# Designing a minibinder against ribosomal protein L23

The target is protein L23 from Apibacter, a component of the large (50S) ribosomal subunit.

Target sequence: MSVLVRPIISEKANDVAEKRNRFTFLVNPRASKAEIKRAVEQAYGVQVTAVRTLISAPVVKTKYTKTGLQVAKSNKLKKAMVDVKEGQAIDVFGTI

The binding site combines β-strands with adjoining loops. The target's strands present V60, K61, T62, Y64, L69 and V71, and its loops supply the stretch from I8 to K12, along with F93 and I96. The binder is an 84-residue design with four helices.

Starting sequence: SELADYAELLLNAFKFGDPEDREFIMEMILKHYAKKQGISFKEALRFFRDLFERMAKDPSVPPDIRRLFRIMIKAADELLKEHQ

The structures and binding effects described here, however plausible, are computed predictions and have not been measured. Each variant is made from, and compared with, the best design so far, called the baseline. Its edits are carried forward only if it becomes the new baseline.

## Helices 1 and 2 along the site

The first variant combines A4P, K15L and F24Y, and its predicted binding is weaker than the baseline's. In the starting design, binder A4 hydrogen-bonds through its backbone to target T62, K15 hydrogen-bonds to the backbone of target P58, and F24 rests against target E11 and A13. The variant has no reliable modelled placement. A leucine side chain cannot make lysine's hydrogen bond, which offers one possible explanation, but three simultaneous edits leave the cause open.

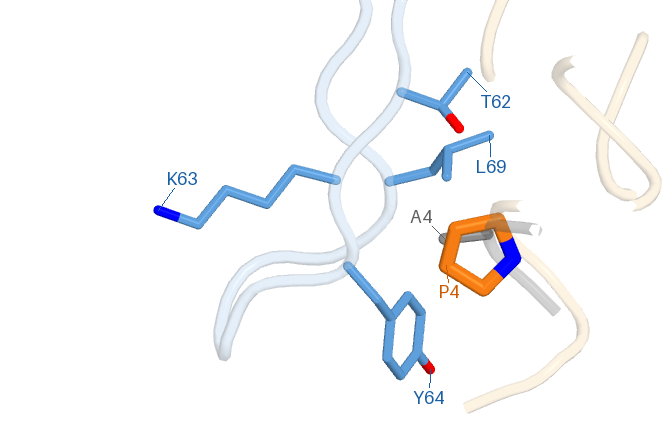
A4P near target T62, K63, Y64 and L69, with the old side chain in gray, the new one in orange and target residues in blue. Dashes in these pictures mark polar contacts in a single prediction; the text follows the consensus of the predictions, so the two can differ.

Between the baseline and the variant with F24Y alone, neither is predicted to be the better binder. The tyrosine, in helix 2, touches target K12 in place of E11 and A13, while binder M28 loses contact with target F93. This polar stretch of the target seems to accept either aromatic ring. The starting design remains the baseline.

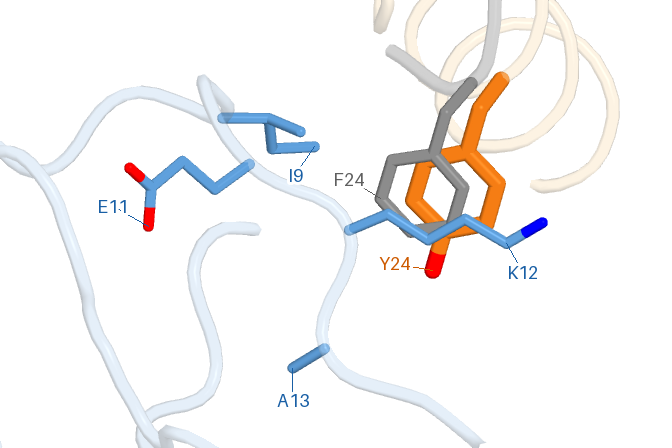
F24Y beside target I9, E11, K12 and A13.

With A4P, A7L and F24Y together, computed binding strength is higher than the baseline's. Binder P4 keeps the backbone hydrogen bond to target T62 and lies against T62, Y64 and L69. L7 reaches T62 and L69, where alanine only grazed L69, and Y24 meets target E11 and K12. Elsewhere, binder M55 loses target L69 and binder V61 loses target V71.

Proline is usually tolerated in a helix's first turn, and together with leucine it plausibly covers this nonpolar part of the target more fully, although neither edit is isolated. The result also points to K15L as the likeliest liability in the first variant. All three edits enter the new baseline.

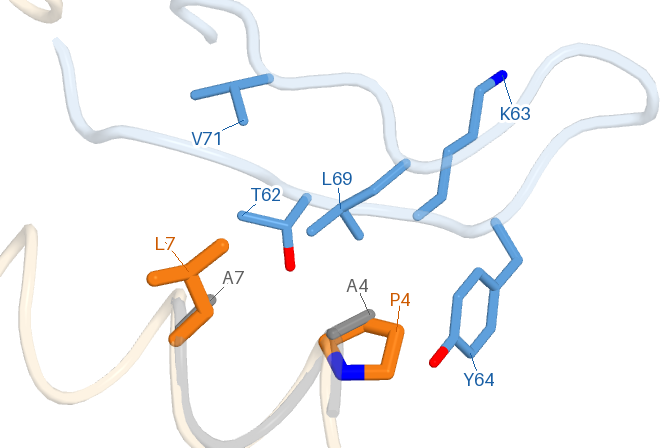
A4P and A7L with target T62, K63, Y64, L69 and V71.

E8K renders the binder far less potent in the prediction. Binder E8, in helix 1, forms salt bridges with target R6 and K61 and hydrogen-bonds to T62, including its backbone. Lysine brings a positive charge to a spot already flanked by positive charges, and it cannot accept those hydrogen bonds. No dependable complex emerges, probably because this polar network is lost.

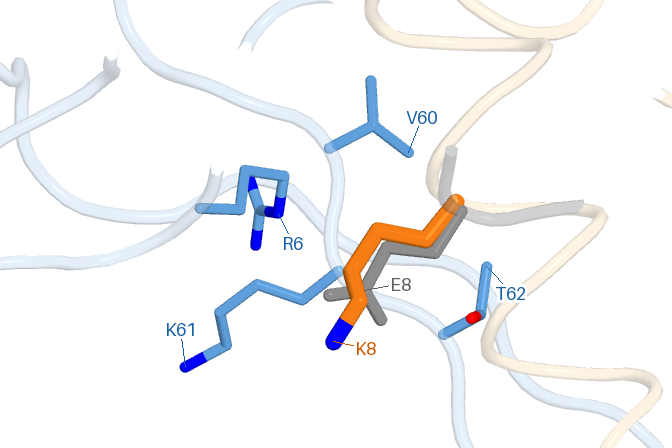
E8K among target R6, V60, K61 and T62.

## The target's loops and neighbouring strands

Making D21N, I29M and H32P in helix 2 greatly weakens predicted binding. In the baseline, binder D21 lies close to the like-charged target E11, I29 contacts target I9 and F93, and H32 leans on F93. The variant's position on the target is unresolved. Asparagine should ease the repulsion, but methionine reshapes a hydrophobic contact, and proline this far into a helix interrupts its backbone hydrogen bonds. Either could outweigh any benefit.

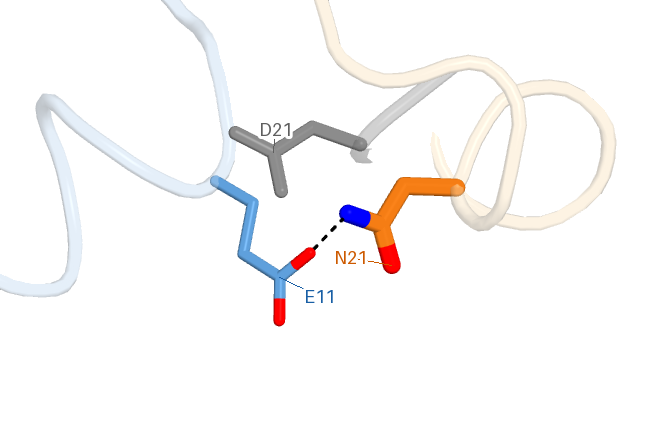
D21N next to target E11.

After F16G, M28Y and S60T, binding is expected to be sharply reduced. Binder F16, at the end of helix 1, nestles among target I8, L26, A57, V59 and K79. M28 touches target I9 and F93, while the loop residue S60 only skims Q70 and V71. With no trustworthy structure for the variant, the cause must be inferred. Glycine is the leading suspect because it removes the whole ring from a largely hydrophobic pocket.

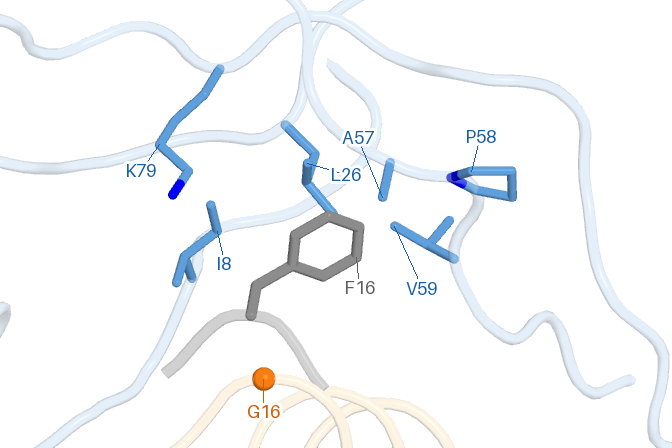
F16G with target I8, L26, A57, P58, V59 and K79.

The next variant carries P4A, E23P and Y24F, and its modelled binding is weaker than the baseline's. Binder A4 retains the hydrogen bond to target T62 but gives up proline's packing against T62, Y64 and L69. F24 keeps tyrosine's contacts with target E11 and K12. Position 23 makes no lasting contact in either design, though proline could disturb helix 2. The lost packing fits a useful role for P4 without establishing it.

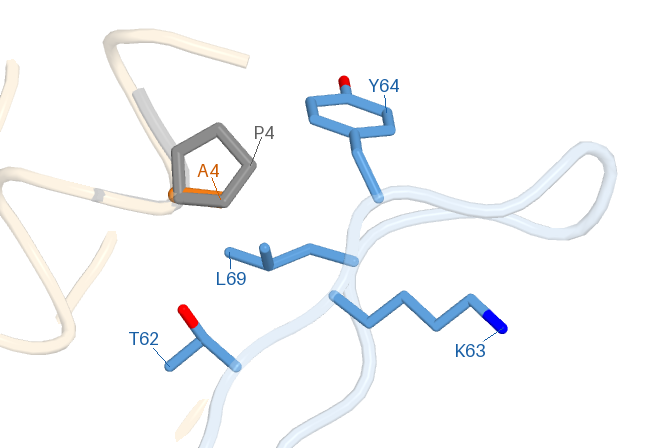
P4A beside target T62, K63, Y64 and L69.

Of the baseline and the I29T variant, the baseline is predicted to be much the better binder. Binder I29 sits against the hydrophobic pair of target I9 and F93, and the variant cannot be placed with confidence. Threonine is branched like isoleucine but smaller, and it carries a hydroxyl. Since this edit stands alone, it suggests that the patch needs a substantial nonpolar side chain here.

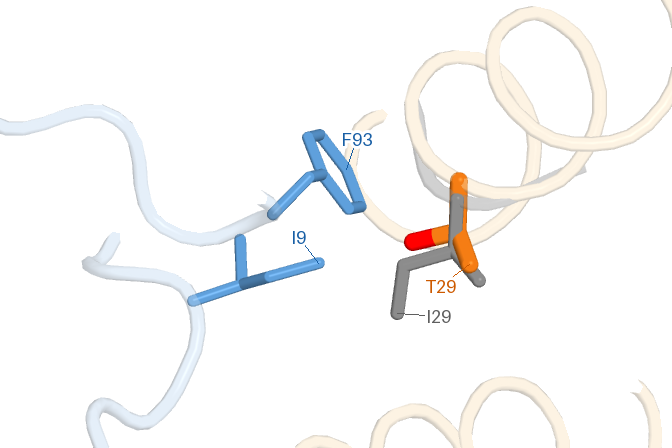
I29T facing target I9 and F93.

Computed binding strength for the D5Y variant is far lower than for the baseline. Binder D5 only brushes target T62 and I96, and the variant yields no settled complex, so the contacts do not explain the size of the loss. A bulky ring may crowd the interface, or aspartate may matter for its charge, which suits both the start of a helix and a basic target.

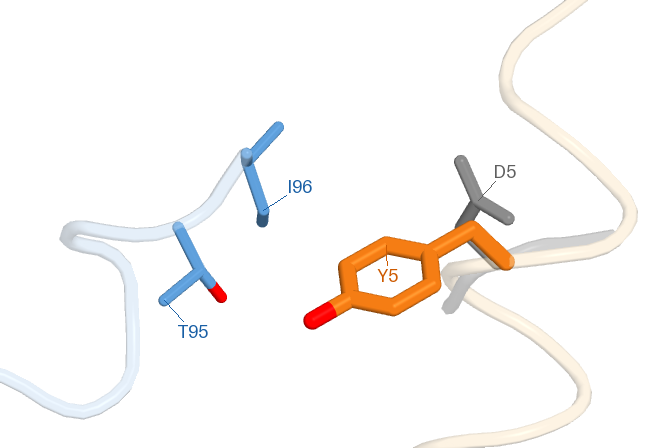
D5Y near target T95 and I96.

## Helix 1 and the residues around it

Together, L11H, D18S and M28Q make the binder less potent, according to the prediction. Binder H11 still contacts target V60, as leucine did. S18 drops a faint contact with target K79, and Q28 only grazes target I9 and F93, where methionine sat closely. Binder S1 gains a hydrogen bond to target Y64 and N12 gains contact with L26, but E8 loses a hydrogen bond to target T62 and M55 loses V71. More polar side chains against hydrophobic surfaces may be responsible, although no edit can be singled out.

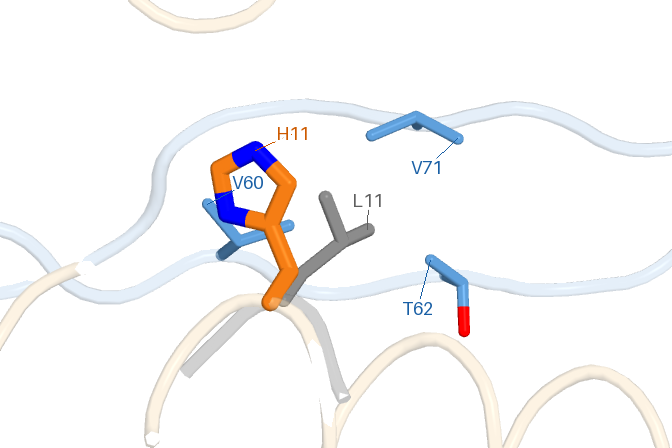
L11H with target V60, T62 and V71.

A13S in helix 1 greatly strengthens predicted binding. The binder's alanine was only just within reach of target I9, whereas serine sits against it and hydrogen-bonds to its backbone. Nearby, binder Y6 gains contact with target F93, L9 with I8, and N12 with L26. A hydroxyl is small enough to fit here and can satisfy a backbone group on the target's loop, which plausibly seats the whole helix more snugly. This variant becomes the baseline.

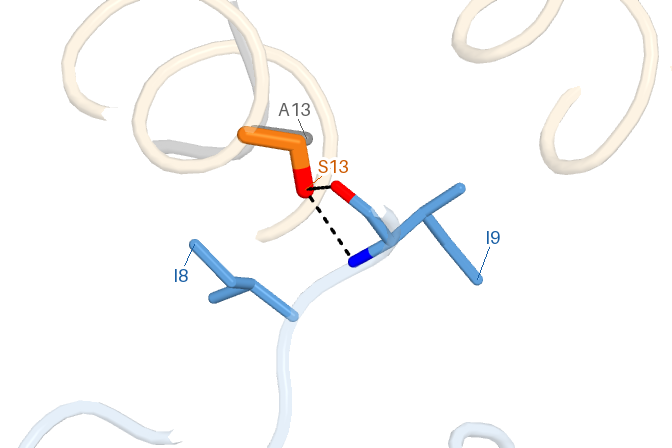
A13S beside target I8 and I9.

Following Y6I, I25G and I65Y, expected binding drops steeply. In the baseline, binder Y6 covers target F93 and I96, I25 touches target I9, and I65 in helix 4 fits against target V60, V71, A72 and K73. No convincing bound arrangement is found for the variant. The first two edits remove side-chain bulk and the third adds it to a well-surrounded position, so gaps, crowding or both could be at work.

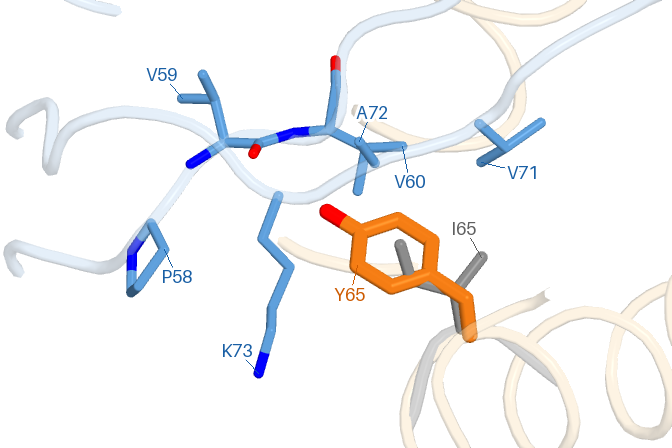
I65Y, with the variant laid onto the earlier design's pose, near target P58, V59, V60, V71, A72 and K73.

The variant with L7T, E8L and F16N has far weaker predicted binding than the baseline. Its placement is uncertain, but the baseline shows what is at stake. Binder L7 covers target T62 and L69, E8 pairs with R6 and K61, and F16 fills the pocket lined by L26, I55, A57, V59 and K79. The edits put polar groups at hydrophobic contacts and a hydrocarbon at a charged one. The outcome agrees with the earlier variants containing E8K and F16G, though it cannot apportion the loss.

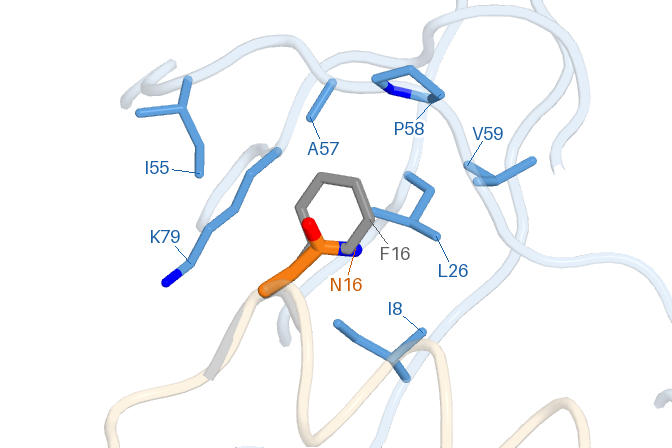
F16N, with the variant laid onto the earlier design's pose, among target I8, L26, I55, A57, P58, V59 and K79.

## The edges of the site and the I9 patch

Neither the baseline nor the S60N variant is predicted to bind better than the other. In the binder loop before helix 4, serine skims target Q70 and V71, and asparagine skims only V71. Exchanging small polar residues at this rim apparently matters little, and S60 stays.

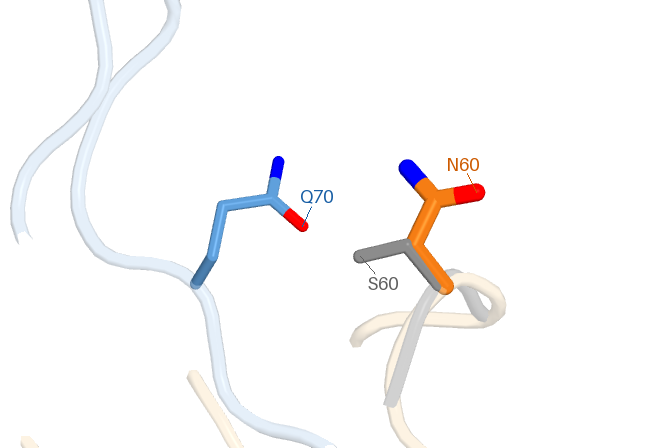
S60N near target Q70.

Modelled binding strength for M28Q alone is about level with the baseline. In the present baseline, binder M28 makes only glancing contact with target I9 and F93, and glutamine does the same, so there seems little to lose. This shifts suspicion for the earlier three-edit loss toward L11H or D18S, with the caution that methionine sat closer in that older baseline. The edit is not retained.

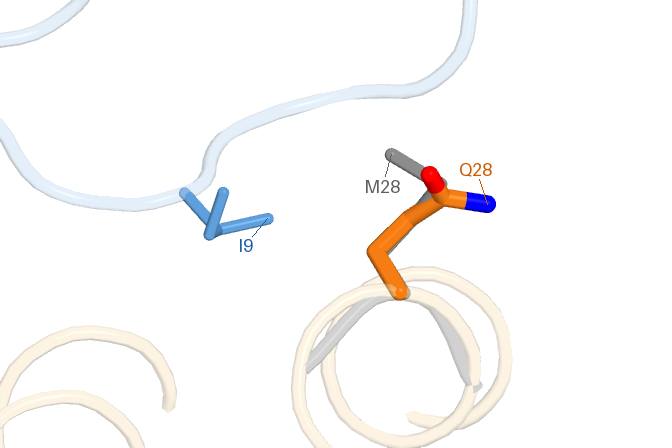
M28Q beside target I9.

I25F leaves the binder much less potent in the prediction. Binder I25 touches target I9, and phenylalanine extends this to S10 and E11. New hydrogen bonds join binder D18 and D21 to the backbones of target S10 and K12, respectively, and binder P62 meets target A72. However, binder F16 loses its packing with target I55 and K79, and Y24 loses E11. The larger ring may shift the binder and partly unseat F16. Added contacts do not necessarily mean a better fit.

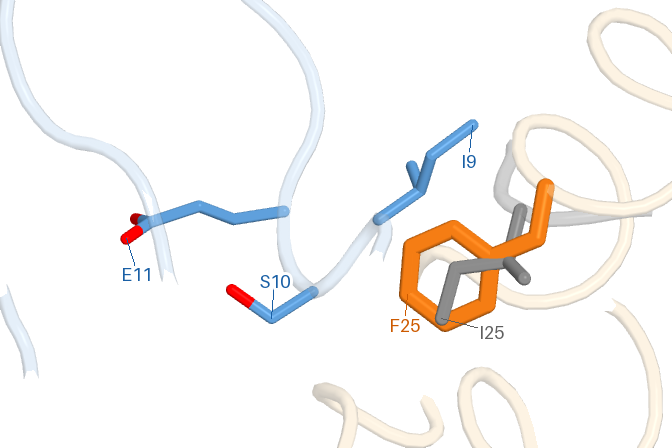
I25F against target I9, S10 and E11.

Introducing D5M, L7R and K15R into helix 1 severely weakens computed binding. In the baseline, binder D5 touches target I96, L7 lies against T62 and L69, and K15 hydrogen-bonds to the backbone of P58. The variant has no well-defined position on the target. Losing aspartate and adding arginine make the binder more positive against a lysine-rich surface, and R7 also places a charge at a nonpolar contact. Both are plausible causes, while the conservative K15R cannot be judged separately.

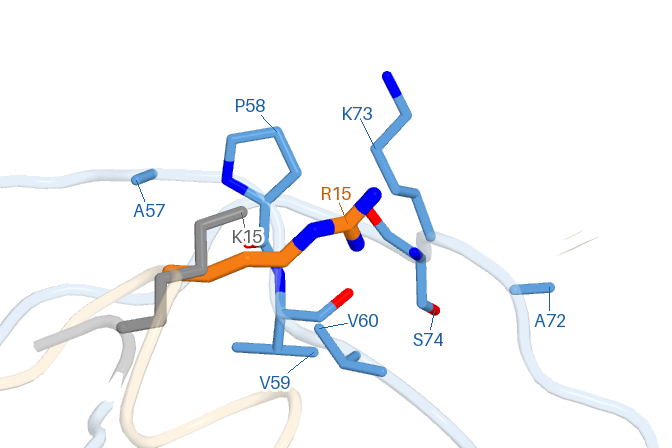
K15R, with the variant laid onto the earlier design's pose, near target A57, P58, V59, V60, A72, K73 and S74.

After L80I, predicted binding is essentially unchanged. Binder position 80 lies in helix 4 and has no persistent contact with the target as either residue. A swap between similar hydrophobic side chains away from the site would be expected to do little, and the baseline stands.

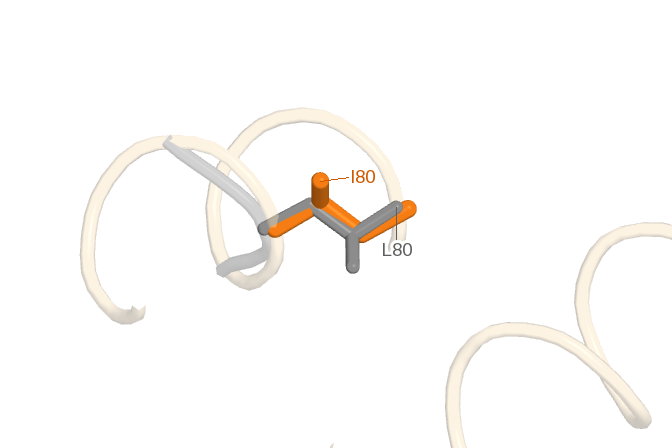
L80I, with no target residue close enough to be drawn.

## The whole interface

The best design is the A13S variant, which also carries A4P, A7L and F24Y. Its interface is modelled with confidence, and it is predicted to bind far more strongly than the starting design.

Final sequence: SELPDYLELLLNSFKFGDPEDREYIMEMILKHYAKKQGISFKEALRFFRDLFERMAKDPSVPPDIRRLFRIMIKAADELLKEHQ

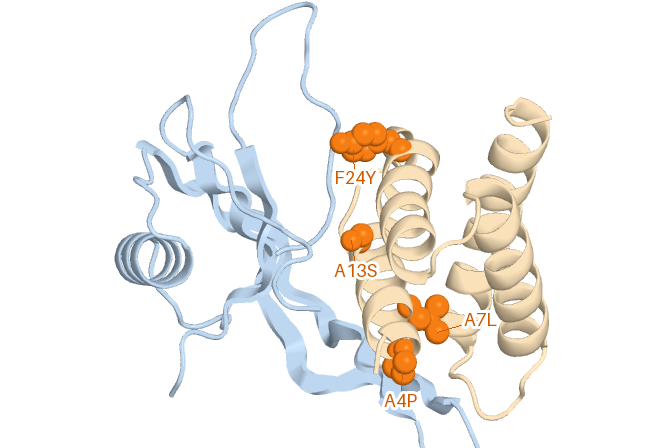
The final complex, with the target in pale blue, the binder in pale orange and the side chains that differ from the start as orange spheres.

## What this target wants from a binder

The predictions favor an interface carried mainly by helix 1, with support from helix 2. Single edits give the clearest guidance: an acidic residue at binder position 8 for target R6, K61 and T62, a small hydrogen-bonding serine at 13 for the backbone of target I9, and isoleucine at 25 and 29 against the hydrophobic patch formed by I9 and F93. They also favor aspartate over tyrosine at 5, for reasons that remain unclear.

Combined edits give more tentative support to proline at binder position 4 and leucine at 7 over target T62 and L69, an aromatic ring at 16 in the pocket by target L26 and V59, and aliphatic residues at 11 and 65 against target V60. Lysine at 15, which bonds to the backbone of target P58, also appears worth keeping. Binder positions 24, 28, 60 and 80 tolerate the single swaps tried.

The predictions disfavor positive charge facing target R6 and K61, smaller or more polar residues at the closely fitted hydrophobic contacts, and bulky rings at binder positions 5 and 25. Proline within helix 2 is also best avoided, although it appears only alongside other edits.